Tuning a minibinder against a STAS domain protein

The target is a STAS domain-containing protein from Gammaproteobacteria: MSPSSNGLSGLGVSLIRVSDNQLAISGDMLFASATRLRSEGQKLIPGMADRISVDLSQVGRVGSVGISVLMCWLRMAQVLGKTLVFVNAPDDMLDVSRVSSLDTVIPFSS

The starting design is an 86-residue minibinder: MRDPAEAFRILLREFDDPFLREIARRLARRIEAYLEDPKGYTRKALDVLELANGFAAFNLPPEYDGKVERFRRGVEEFREAVDRAQ

Structure prediction before any mutation:
């Protein structure tokens, strides 16, 4: 077990604090990992900068529940007075957001 | 037949945070639109329902678990109907 692993070990997904203002997700955002992924972001965001980017370029498969995790983090950021942006989202995530009319609420950026 | 839309509409008023309520309102509108479509049992509709299910489960306190479970069952029944339509 890697000593720098977060609480997602063995779930097929990783959330890394790259810097004070950058998070990165890699792997699959599926139901099995979603609750833990939500919790890990909620542990990291309060100690981070006021403007945070979440890099999604290494995300593989995304279930609809993965988008729900992002919205939980957005709510927490809003409560803390922080700004979150999600960069390099995979096409599947953007597609589900669009059919759900959430693409203008979730701050996706290229 | 339209049970998931009614079940989510009941949940909609339980979101007291303005951010979460706006999201819930958008999801409810999309669910209703898809379920009124004569081709109704589509993968896109199921995607919206599954997103709404996860959203409710993550953001509503445990006192609403009964209503969340009612919605979840409606989503499962919809999934079965999608499977039969293929």

The binder rests its second and third helices on a mostly helical face of the target. Helix 2 covers target M71, L74, R75 and a loop containing L102 and V105, while helix 3 lies along target S64 to C72 and reaches R38 and V99. All structures and binding effects described here are computed, not measured.

Each step modifies the best design so far and is compared with it. Replacements always refer to binder residues.

1. The first step combines F19W and D47T. In helix 2, F19 touches target L74, R75 and V105; in helix 3, D47 has a backbone hydrogen bond with target S64. The pair is predicted to boost binding and is carried forward. W19 trades V105 for M71 and Q78, and T47 meets target V96 instead of S64. A broader ring and one less charge near nonpolar surface could both help, but their effects cannot be separated.

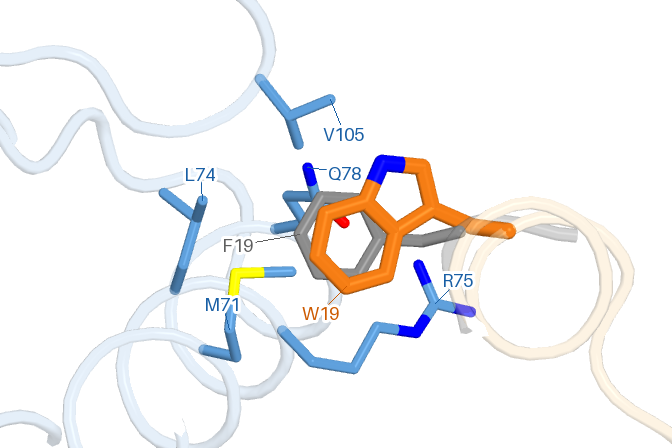
F19W beside target M71, L74, R75, Q78 and V105, with the old side chain gray, the new one orange and target residues blue. In every panel, a dashed line is a polar contact in that particular model; a bond that most other predictions lack is treated as absent in the text.

2. W19Y replaces the tryptophan lying against target M71, L74, R75 and Q78. The predicted effect is negative, so W19 stays. Tyrosine keeps the other contacts but misses L74, suggesting that a single ring covers this patch less well.

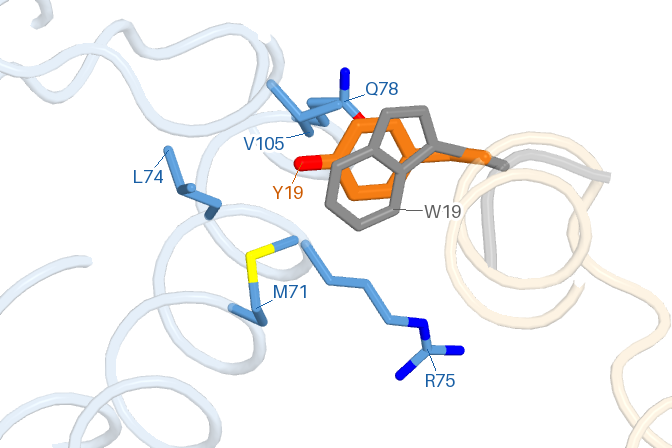
W19Y with target M71, L74, R75, Q78 and V105.

3. Next come D17Q, R26K and L27R. Loop residue D17 forms a salt bridge with target R75. In helix 2, R26 hydrogen-bonds to target T104 and the S101 backbone, and L27 touches target L102. The set is predicted to diminish binding greatly and is dropped. No reliable pose emerges, so losing the salt bridge and placing a charge beside L102 are only possible explanations.

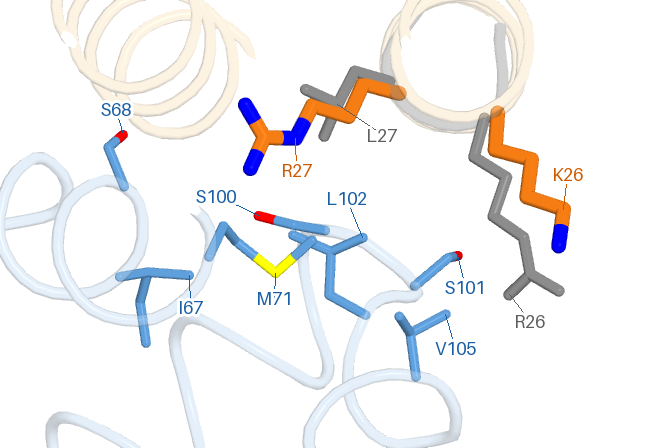
R26K and L27R laid onto the earlier pose, near target M71, S100, S101, L102 and V105.

4. E50A, L51K and F58L all alter helix 3. E50 grazes target S64, L51 touches I67 and L102, and F58 spreads across a patch including R38, V65, V69 and C72. This combination is predicted to be severely damaging and is discarded. Its placement on the target is uncertain, though a lysine among nonpolar groups and a smaller residue at 58 are plausible liabilities.

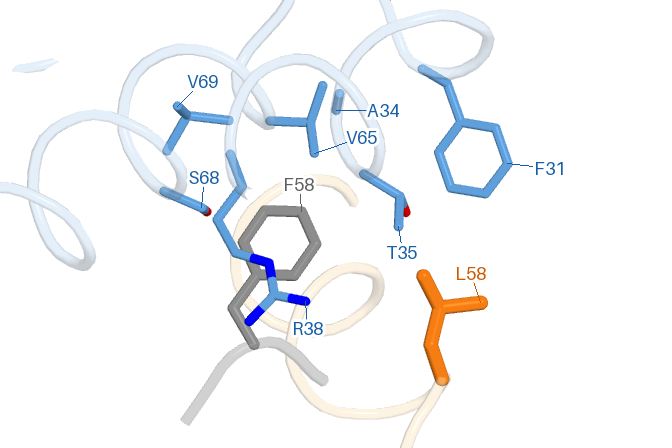
F58L laid onto the earlier pose, among target F31, A34, T35, R38, V65, S68 and V69.

5. L20W changes a helix 2 leucine that touches only target R75. The replacement is predicted to be advantageous, giving a new best design so far. W20 retains R75 and extends to M71 and C72, probably because its large indole ring can cover these sulfur-containing side chains while staying against the arginine.

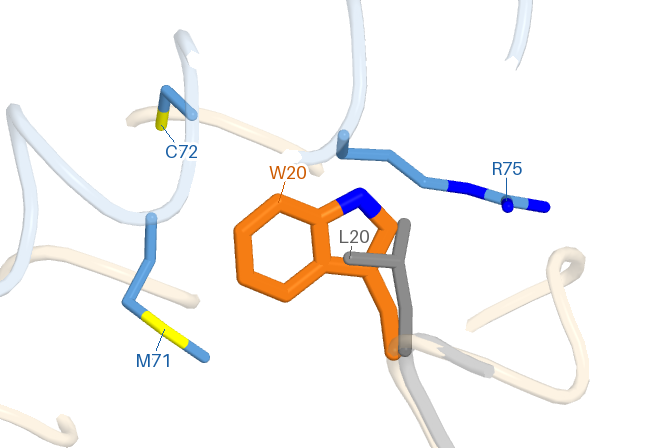
L20W with target M71, C72 and R75.

6. V48T acts on a helix 3 valine touching target V99 and S100. It is predicted to diminish binding, and V48 is retained. T48 keeps S100 but loses V99. Threonine has nearly the shape of valine, so the likely cost is a hydroxyl where a methyl better suits the nonpolar neighbor.

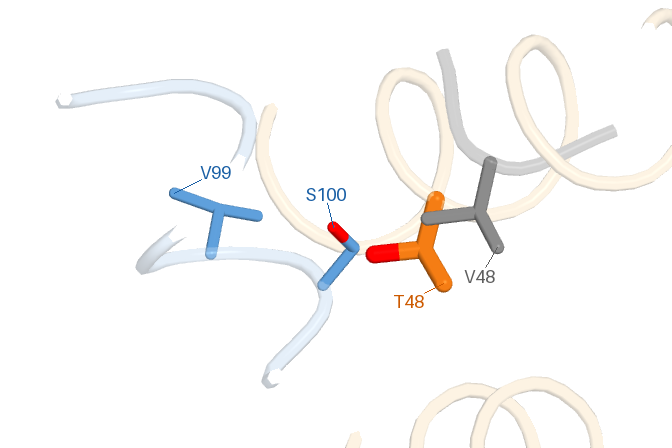
V48T with target V99 and S100.

7. This step joins P4L, G54H and E76A. P4 in helix 1 and E76 in helix 4 have no stable target contact, and G54 in helix 3 only brushes target S68. The predicted effect is positive, and all three are kept. H54 reaches target F31, S64, V65 and S68, while L4 and A76 remain out of contact. Filling the space left by glycine is an appealing explanation, although the other replacements could contribute through the binder's fold.

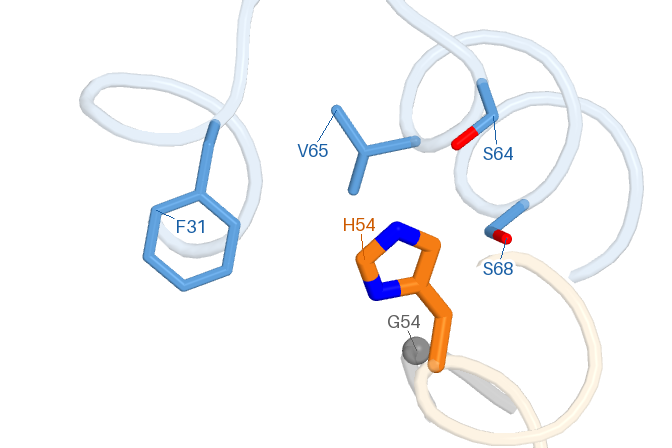
G54H with target F31, S64, V65 and S68.

8. W19E is paired with F58W. At this point W19 touches target M71, L74, R75, Q78 and V105, and F58 touches R38, S68 and C72. A large loss of binding is predicted, and neither is adopted. W58 adds target A34, V65 and V69, but E19 merely skims Q78, and the salt bridge from binder D17 disappears. Uncovering the patch beneath position 19 may outweigh any gain at 58.

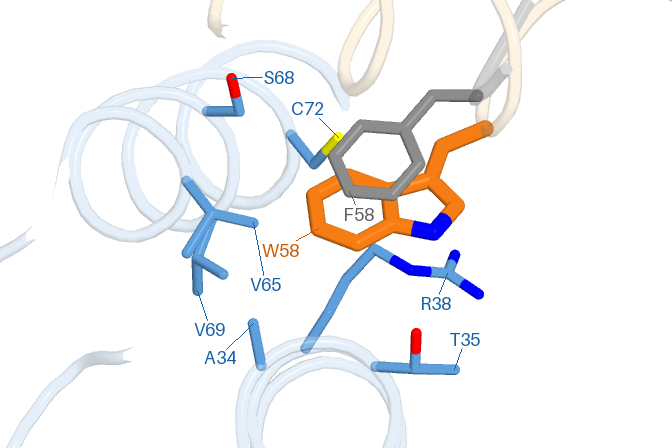
F58W with target A34, T35, R38, V65, S68, V69 and C72.

9. D17S and F58W replace the salt-bridge partner of target R75 and the ring against R38, S68 and C72. Together they are predicted to be strongly damaging and are set aside. W58 again spreads further, but S17 has no lasting contact, binder W19 leaves M71 and R75, and binder W20 leaves C72. The R75 region seems to loosen, though W58 may share the blame.

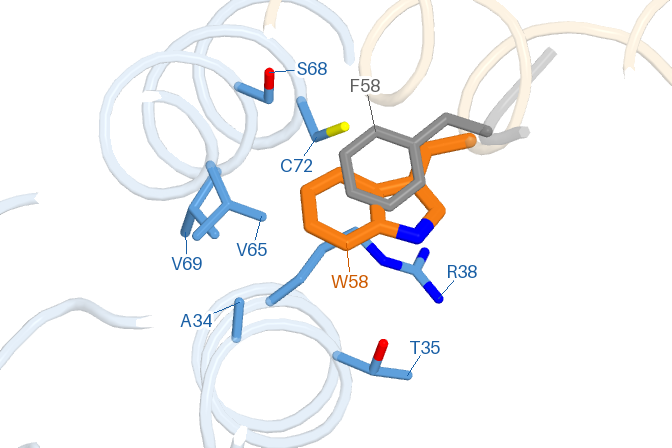
F58W among target A34, T35, R38, V65, S68, V69 and C72.

10. W19Y is tried in the current background, where W19 spans target M71, L74, R75, Q78 and V105. The predicted effect is strongly negative, so tryptophan remains. Y19 gains a hydrogen bond to Q78 but loses L74 and V105. As in step 2, nonpolar coverage appears to matter, and the new bond does not compensate.

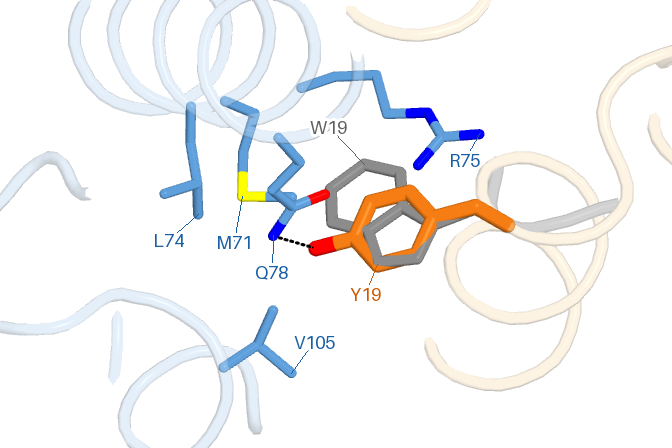
W19Y beside target M71, L74, R75, Q78 and V105.

11. D17G alone removes the side chain that pairs with target R75. It is predicted to diminish binding sharply, and D17 stays. G17 has no stable contact, and the binder's tryptophans lose the same contacts as in step 9. The aspartate may hold R75 in place for them, and glycine may also make the loop too flexible.

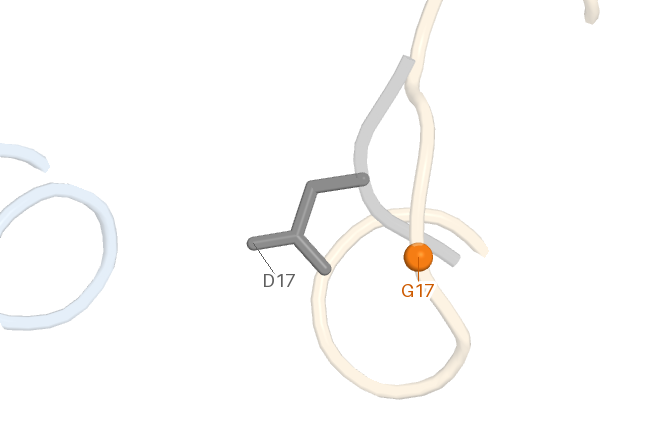
D17G, with the old binder laid onto the new pose and no target residue close enough to draw.

12. I23F and R30K both fall in helix 2, where I23 touches target M71 and V105 and R30 touches S101. The predicted effect is large and negative, and the pair is dropped. F23 adds target L102 and K30 adds S100, while binder W19 loses V105 and binder H54 loses S68. These shifts do not clearly explain so large a decline.

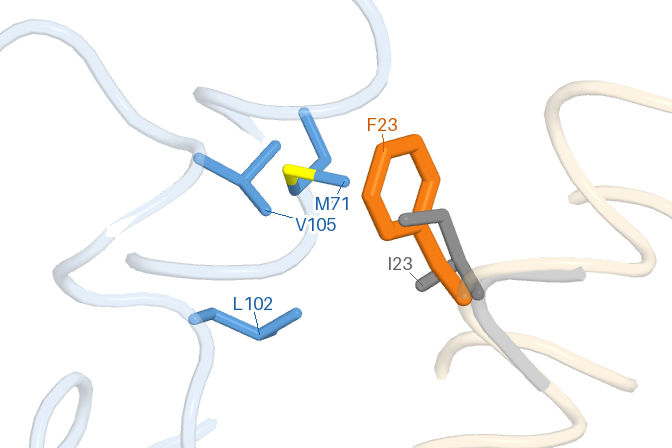
I23F with target M71, L102 and V105.

13. W19L, W20L and H54G replace the rings covering target M71 to Q78 and the histidine beside F31 and V65. The trio is predicted to be highly damaging and is not kept. Both leucines miss M71, L20 touches only R75, and G54 scarcely reaches S68. Reduced coverage at both ends of the interface is the likely cause.

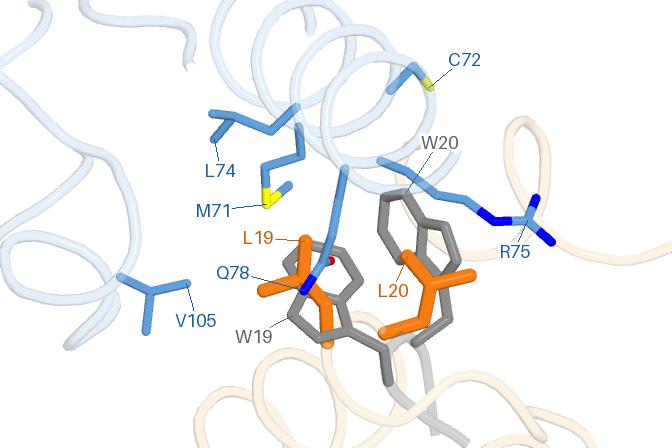
W19L and W20L with target M71, C72, L74, R75, Q78 and V105.

14. W20D accompanies F58M. W20 lies against target M71, C72 and R75, and F58 against R38, S68 and C72. Predicted binding falls steeply, leaving the best design so far unchanged. M58 keeps those partners and adds a backbone hydrogen bond with R38. D20 forms a salt bridge with R75 but gives up M71 and C72, which may be a poor trade, although methionine could also cost something.

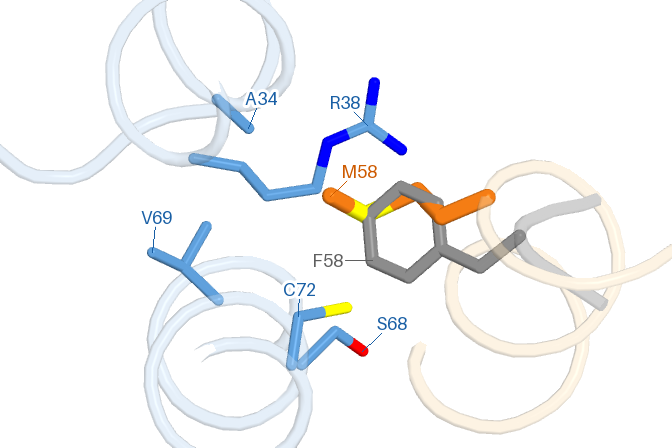
F58M with target A34, R38, S68, V69 and C72.

15. W20F changes only the ring against target M71, C72 and R75. This replacement is predicted to diminish binding greatly, so W20 stays. Like leucine, phenylalanine touches only R75. Aromatic character alone therefore seems insufficient, with tryptophan's reach the likely advantage.

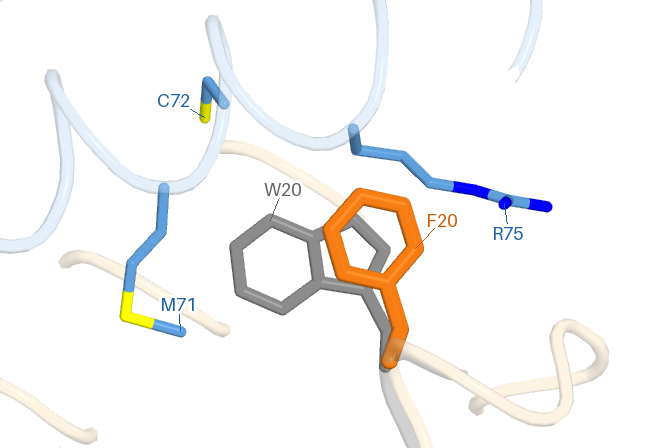
W20F with target M71, C72 and R75.

16. W19F, Y41S and F58R come together. W19 covers target M71, L74, R75, Q78 and V105, loop residue Y41 has no stable contact, and F58 touches R38, S68 and C72. The set is predicted to be damaging and is discarded. F19 retains only M71 and R75, S41 makes no lasting contact, and R58 brings its positive charge near target R38. Lost coverage and charge repulsion may both contribute.

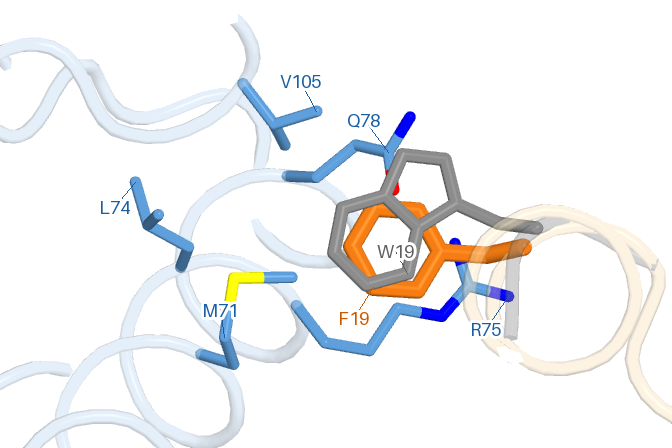
W19F with target M71, L74, R75, Q78 and V105.

The best design overall comes from step 7 and carries P4L, F19W, L20W, D47T, G54H and E76A. It is predicted to bind much more strongly than the start, with a confidently modelled interface.

Its sequence is: MRDLAEAFRILLREFDDPWWREIARRLARRIEAYLEDPKGYTRKALTVLELANHFAAFNLPPEYDGKVERFRRGVAEFREAVDRAQ

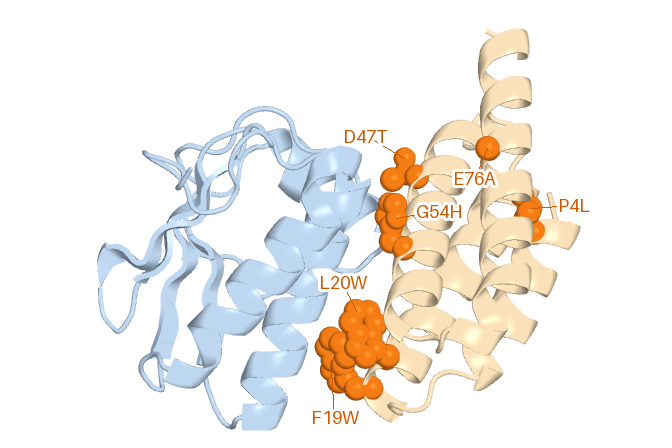
The final complex, with the target pale blue, the binder pale orange and side chains that differ from the start as orange spheres.

Against this target, the predictions favor tryptophans at binder positions 19 and 20, covering the patch around target M71 and R75, with aspartate at 17 pairing with R75. Single replacements support each choice. They also favor nonpolar valine over threonine at 48, beside target V99.

Evidence elsewhere is less direct, because those positions changed only in groups or not at all. The best model places histidine at 54 near target F31 and V65, threonine at 47 against V99, and phenylalanine at 58 between R38 and C72. Nonpolar I23, L51 and F55 cover target I67, M71, L102 and V105, and binder Y34 hydrogen-bonds to the V99 backbone.

The predictions argue against shrinking either tryptophan, removing the acid at 17, or trading nonpolar coverage for an extra polar bond. Charges at 19, 20, 27, 51 or 58 appear only in combinations with weaker predicted binding, so they too are best treated with caution.